Editing a nanobody against profilin-1

The target is profilin-1 from Caenorhabditis elegans: MSGWNAYIDTMTAAAPSIKRCAIVGAADGSVWARTEADNVFKASEEELKTFVALFNDVTQVPAKGADIEGVHYVVPRTEESLIFGKKENTGFFAVKTKSAVLIAVYEGPNEVAAQVRKAVESMQTYLNNAGY

The starting nanobody, numbered sequentially along its chain: EVQLVESGGGLVQPGGSLTLSCAASGFTFDDYALAWYRQAPGKKRELVAGISSGGSTVYMDSVKGRFTISRDNAKNSVYLQMNSLRAEDTAVYYCAAPLEPPYGEGFDYWGQGTLVTVSS

Folding the sequences together gives this model.
């Protein structure tokens, strides 16, 4: 738990436009760490379980979109281990590692989104290399 | 060179229909999702509809049931069939693709747009 909070801090420092983020278990959506205090990541256990299951078949996601924190997003496309969603001036990026899903919710224009994607993918690579 | 060229806009009465077309070139069309965005005067650009490379679709709530996005990979084209048009649908409509390197932060490449005016 405390070690996982450092990864939250690393991602939010790398992309300051991230408003909320979490690291959750890929199998069940259990929260390993999340932004707390100022910007609590507020997704229910049921929503997170549904959300991480999207990675079982990412090809179905663009037709349905995705929900996180009770907000519905349009998913323009997916990659094997990446789902991202758009809602007007906000969005999310989610990436899957061996054991976890990293979720970052952000606000801002396209160059902000690129920074967020880079931050979550860098952490994805780090965690995968560490066996997670 | 990548090009997205929209057409089919025009003036139409409320309740009417239009079909927008987007001709794409310069990339492997079949590999990419396409989207229609719109921008009304003084408003932010908003996502209207998207279609995945596999044909799966999404729509903004206000157009669901009235608009249909489709693609024809043989013609490298994406379409927006707009039915039951309302004054609020008045906007410049843009075809868009997620082509900007590094790939995938959004639908970030678009054409010049085509104007749709819904007016009595």
């Amino acid at each position: 738990m405390s070690g996982w909070n450092a990864y939250i801090d690393t991602m939010t420092a790398a992309a300051p436009s991230i408003k909320r983020c979490a690291i959750v278990g890929a199998a069940d959506g259990s929260v390993w760490a999340r932004t707390e205090a100022d910007n609590v990541f507020k997704a229910s256990e049921e929503e997170l379980k549904t959300f991480v299951a999207l990675f079982n078949d990412v090809t179905q996601v663009p037709a349905k979109g995705a929900d996180i924190e009770g907000v519905h997003y349009v998913v323009p496309r997916t990659e094997e281990s990446l789902i991202f969603g758009k809602k007007e001036n906000t969005g999310f990026f989610a990436v899957k590692t061996k054991s976890a899903v990293l979720i970052a919710v952000y606000e801002g224009p396209n160059e902000v989104a690129a920074q967020v994607r880079k931050a979550v993918e860098s952490m994805q690579t780090y965690l995968n290399n560490a066996g997670y | 060179e990548v090009q997205l060229v929209e057409s089919g806009g025009g003036l139409v009465q409320p309740g009417g229909s239009l079909t927008l077309s987007c001709a794409a070139s310069g990339f492997t069309f079949d590999d990419y999702a396409l989207a229609w965005y719109r921008q009304a005067p003084g408003k932010k650009r908003e996502l209207v509809a998207g279609i995945s490379s596999g044909g799966s679709t999404v729509y903004m709530d206000s157009v669901k049931g009235r608009f249909t996005i489709s693609r024809d990979n043989a013609k490298n084209s994406v379409y927006l069939q707009m039915n039951s048009l309302r004054a609020e649908d008045t906007a410049v409509y843009y075809c868009a693709a997620p082509l900007e390197p590094p790939y995938g932060e959004g639908f970030d490449y678009w054409g010049q747009g085509t104007l749709v005016t819904v007016s009595s």

All structures and binding changes here are computed predictions, not laboratory measurements.

Round 1. Are L99K, E100P and E105Y, all in CDR3, likely to make the binder stickier toward the target?

Result: No, predicted binding stays equally poor. Neither design settles into a reliable position, so there are no contacts to compare. The starting design remains the reference, the best design so far.

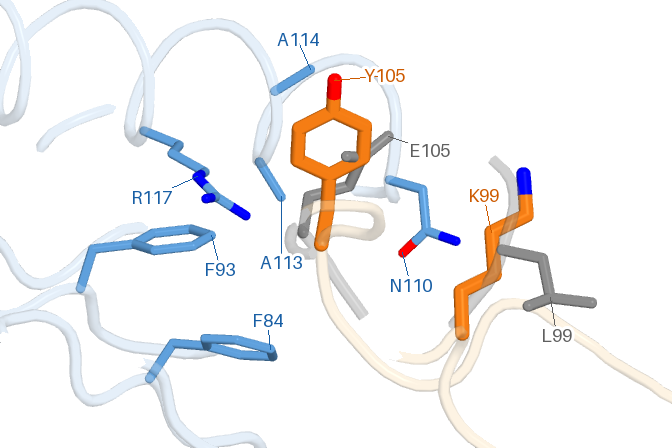
E105Y and L99K, with old side chains gray, new ones orange and target residues, including Phe93 and Arg117, blue. In every panel, a dashed line is a polar contact in that particular model; some don't hold up in repeat predictions, and the text doesn't count them.

Round 2. Would you keep or drop a variant combining D31R in CDR1 with E100P and E105Y?

Result: Either way, predicted binding doesn't shift. With the charge at binder position 31 reversed, the placement is still uncertain. The reference stands.

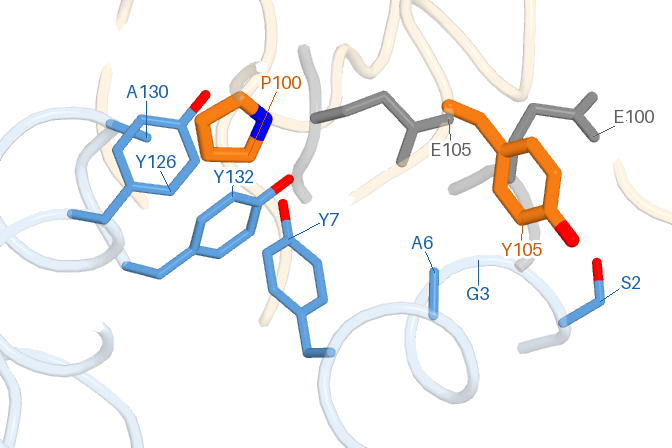
E105Y and E100P with target Tyr7, Tyr126 and Tyr132, the old binder overlaid on the new pose.

Round 3. Do the CDR3 edits E100P, Y103S and E105Y make the association less stable?

Result: No, modelled stability is about as poor as before. Again no dependable interface emerges, and the edits are discarded.

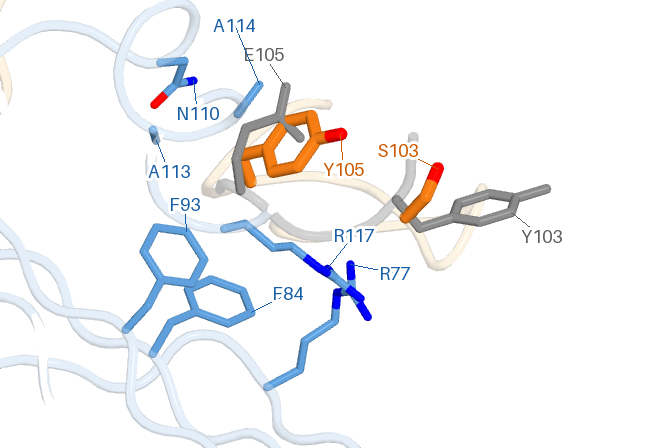
E105Y and Y103S with target Arg77, Phe93 and Arg117.

Round 4. Does L99K alone favour or disfavour binding?

Result: It strongly favours predicted binding, and this variant becomes the reference. The binder now has a defined position, with a backbone hydrogen bond from its Lys99 to target Arg77. That bond does not explain why lysine outperforms leucine. Round 1 also contained L99K, so E100P and E105Y together evidently cancel its benefit.

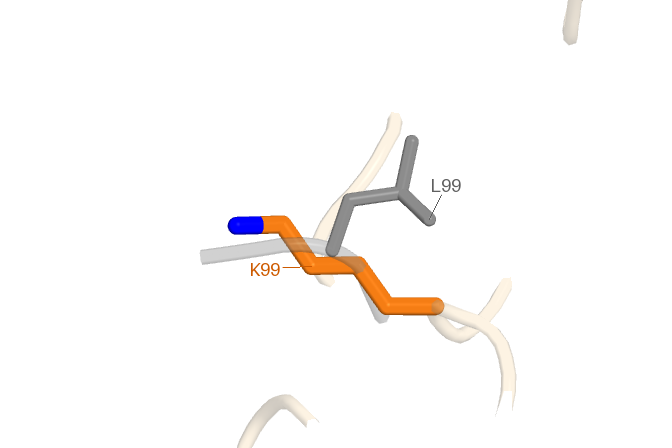
L99K, with no target residue close enough to draw.

Round 5. True or false: compared with the reference, K99V, E100P and E105Y change binding very little?

Result: False; predicted binding deteriorates, and the reference stays. In the reference, binder Lys99 bonds to target Arg77, which binder Glu100 grazes. Binder Glu105 makes a backbone hydrogen bond to target Lys86 and lies against Phe93, Ala113, Ala114 and Arg117. The variant has no reliable placement, but valine cannot be singled out, since the other two edits do this by themselves.

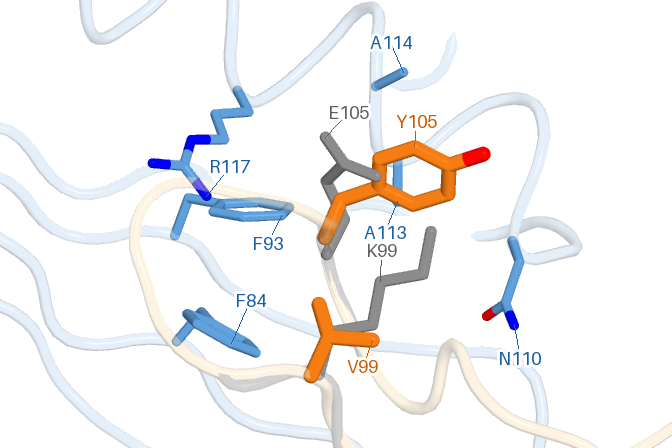
E105Y and K99V with target Phe93, Ala113 and Arg117.

Round 6. I need a binder at least as good as the reference. Does S56D with E100P and E105Y clear that bar?

Result: No, it is predicted to fall short and is set aside. In the reference, Ser56 in CDR2 hydrogen-bonds to target His72 and the backbone of Lys64. The variant's position is uncertain, and the accompanying pair of edits obscures whatever aspartate contributes.

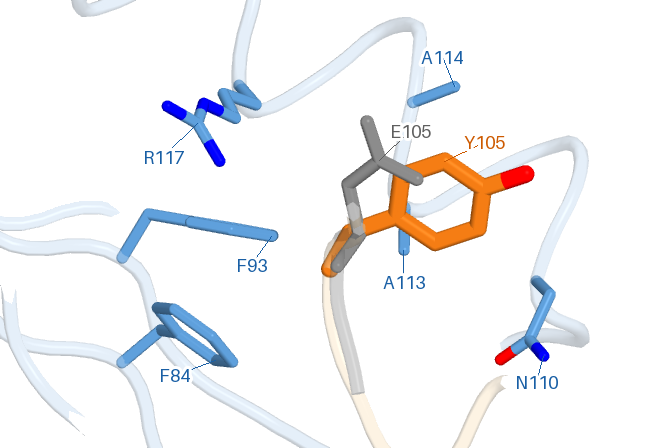
E105Y with target Phe93, Ala114 and Arg117.

Round 7. Are S52G and S56D in CDR2, with Y103E in CDR3, likely to make the binder stickier?

Result: Yes, it is predicted to be far stickier, and all three edits enter the reference. Binder Ser52 hydrogen-bonds to the target's Ala63 backbone, whereas Gly52 only brushes target Pro62 and Val74. Binder Asp56 gives up the bond to the target's Lys64 backbone, keeps the one to His72 and rests against both residues. Binder Glu103 retains tyrosine's backbone bond to target Arg77.

Elsewhere, binder Ser53 gains packing against target Pro62, binder Asp61 gains a salt bridge to target Lys87, and binder Glu105 loses its bond to target Lys86. Glycine may let the loop sit closer, and the acids may suit the target's positive Lys64 and Arg77, but no single edit can take the credit.

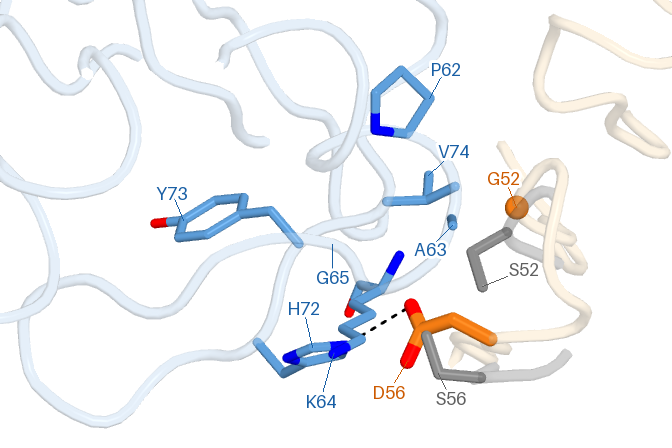
S56D and S52G with target Pro62, Ala63, Lys64 and His72.

Round 8. Would you keep the V58F variant or drop it?

Result: Drop it; predicted binding suffers greatly. Val58 in CDR2 nestles against target His72, Tyr73, Val74 and Lys87. With phenylalanine the binder cannot be placed reliably, which suggests that the ring is too large for this space.

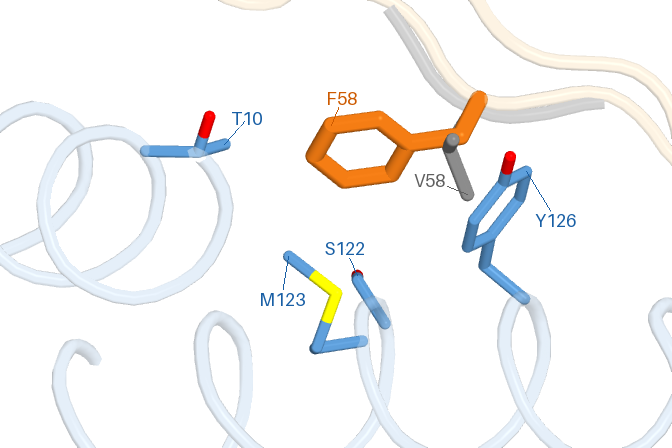
V58F with target Thr10, Met123 and Tyr126, the old binder overlaid on the new pose.

Round 9. Does S53T in CDR2 make the association less stable?

Result: Yes, the modelled association is far less stable, so the reference holds. Like serine, binder Thr53 hydrogen-bonds to the backbones of target Pro62 and Ala63, but the packing against Pro62 disappears. Binder Tyr32 and Val58 also lose their packing against target Arg77 and His72, respectively, and binder Ala33 loses its backbone bond to target Pro76. In this sequence context, the extra methyl may nudge the loops out of place.

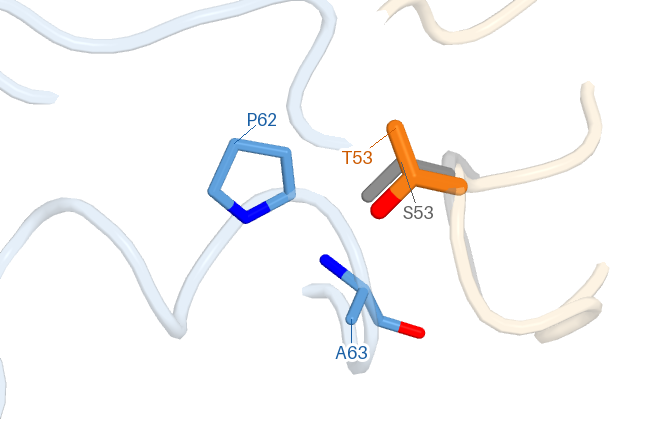
S53T with target Pro62 and Ala63.

Round 10. Do E105Y and Y109S, both in CDR3, favour or disfavour binding?

Result: They slightly disfavour predicted binding and are not kept. Binder Tyr105 preserves glutamate's contacts with target Ala113, Ala114 and Arg117 but loses Phe93. Binder position 109 makes no lasting target contact with either side chain. The lost packing or an indirect effect on the loop could be responsible.

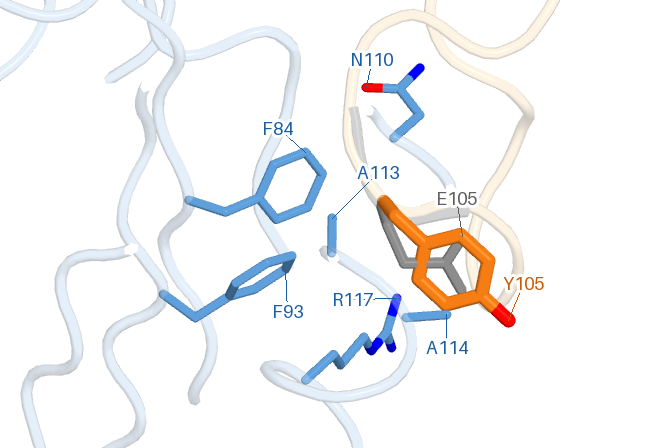
E105Y with target Phe93, Ala113, Ala114 and Arg117.

Round 11. True or false: I51V, S53T and Y59F in CDR2, together with E105Y, change binding very little?

Result: False, though narrowly; predicted binding improves slightly, and all four edits enter the reference. Binder Phe59 makes a backbone hydrogen bond to target Lys87, which tyrosine only skims. Binder Val51, like isoleucine, grazes target Val74, and binder Tyr105 again loses target Phe93.

This time binder Thr53 keeps the packing against target Pro62 as well as its hydrogen bonds. The other edits apparently accommodate a threonine that is costly alone, though which of them does so is unresolved.

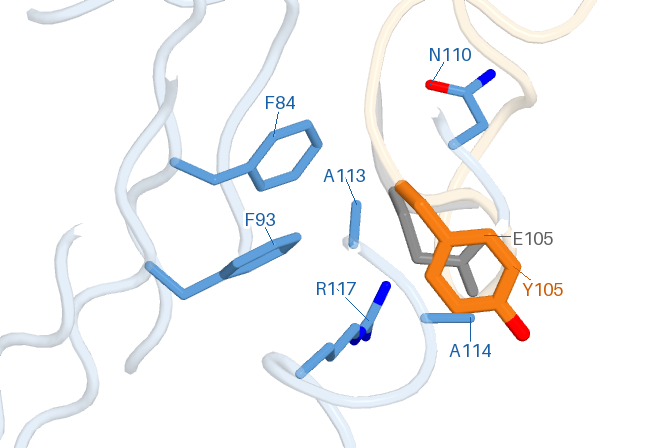
E105Y with target Phe84, Phe93, Ala113 and Arg117.

Round 12. Does a variant with D31T and L34M in CDR1 and G54A in CDR2 at least equal the reference?

Result: Yes, it about matches it in predicted binding, without replacing it. Binder position 31 trades a faint contact with target Pro76 for one with Pro62, and binder position 34 has no steady contact either way. Binder Ala54 sits against target Ala63 more fully than glycine does, yet the set brings no net gain.

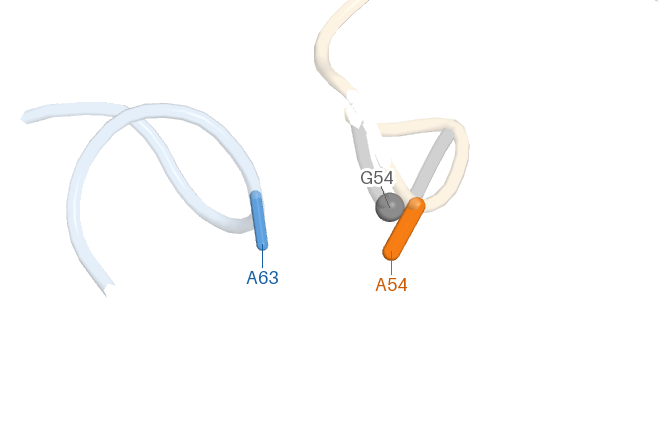
G54A with target Ala63.

Round 13. Are V51Y in CDR2 and D108Q in CDR3 likely to make the binder stickier?

Result: No, it is expected to be far less sticky, and neither edit is kept. Binder Asp108 hydrogen-bonds to target Asn110, which glutamine scarcely reaches. Binder Tyr51 still only grazes target Val74, but binder Ala33 loses its bond to target Pro76, and binder Val58 its packing against target His72 and Tyr73.

New hydrogen bonds from binder Tyr32 and Asp56 do not compensate, and binder Glu46 approaches the similarly charged target Glu88. Either the lost Asn110 bond or crowding by tyrosine could underlie the decline.

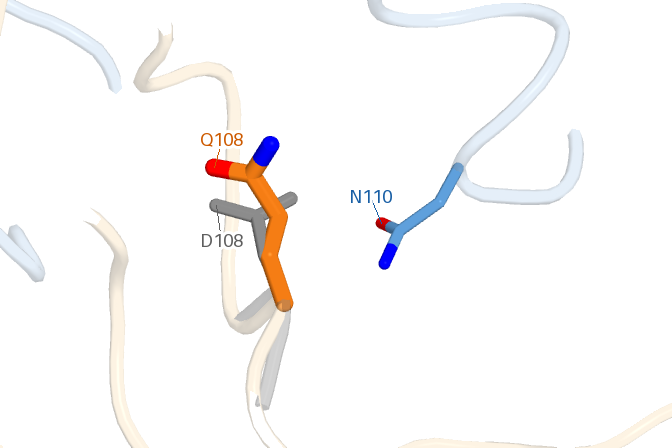
D108Q with target Asn110.

Round 14. Would you keep or drop a variant with D56N in CDR2 and F107H in CDR3?

Result: Drop it; computed binding suffers badly. Binder Asn56 keeps aspartate's contacts, though not its charge. Binder His107 retains packing against target Pro76 and a backbone bond to Asn110, but loses phenylalanine's contacts with Val74 and Lys86.

Binder Leu47 gains a backbone bond to target Glu88, but it and binder Phe59 lose their hold on target Lys87, and binder Thr53 loses packing against target Pro62. The smaller, more polar ring is a plausible cause, although the lost charge may also matter.

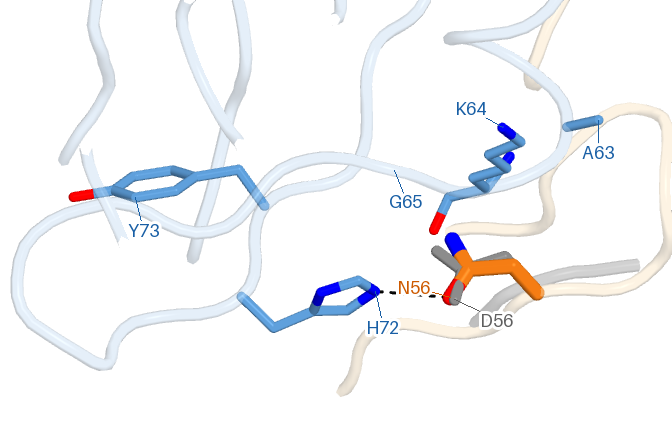
D56N with target Lys64 and His72.

The best design is that of round 11, predicted to bind far better than the start. It carries I51V, S52G, S53T, S56D, Y59F, L99K, Y103E and E105Y: EVQLVESGGGLVQPGGSLTLSCAASGFTFDDYALAWYRQAPGKKRELVAGVGTGGDTVFMDSVKGRFTISRDNAKNSVYLQMNSLRAEDTAVYYCAAPKEPPEGYGFDYWGQGTLVTVSS

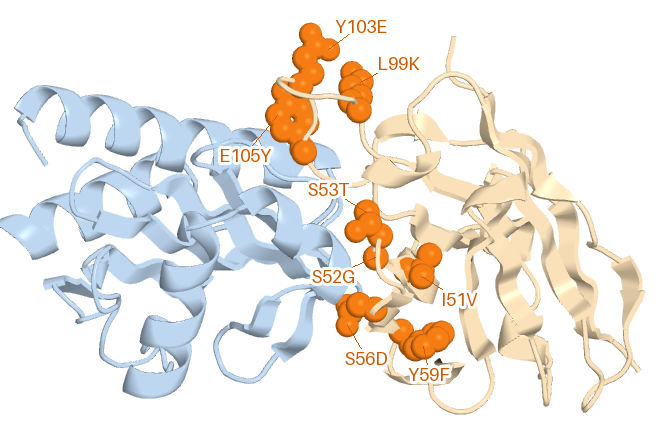
The final complex, with the target pale blue, the binder pale orange and side chains that differ from the start as orange spheres.

The predictions favour a binder that grips this target mainly through CDR2 and CDR3. Its Tyr32 and Ala33 add support at target Arg77 and Pro76, as do its framework residues Leu47 and Asp61 around target Lys87. In CDR2, they favour compact, hydrophobic Val58, and tiny Gly52 with acidic Asp56, a pair tested as a set with Glu103 in CDR3. Elsewhere in CDR3, Lys99 brings the only gain traced to a single edit. The contacts also argue for a hydrophobic ring at binder position 107, against target Val74, Pro76 and Lys86, and a short hydrogen-bonding side chain at 108, facing target Asn110.

The predictions disfavour a bulky ring at binder position 58, S53T without its companion edits, V51Y with D108Q, and D56N with F107H. Proline at binder position 100 is also suspect: it is never tested alone, but no variant carrying it finds a reliable position on the target.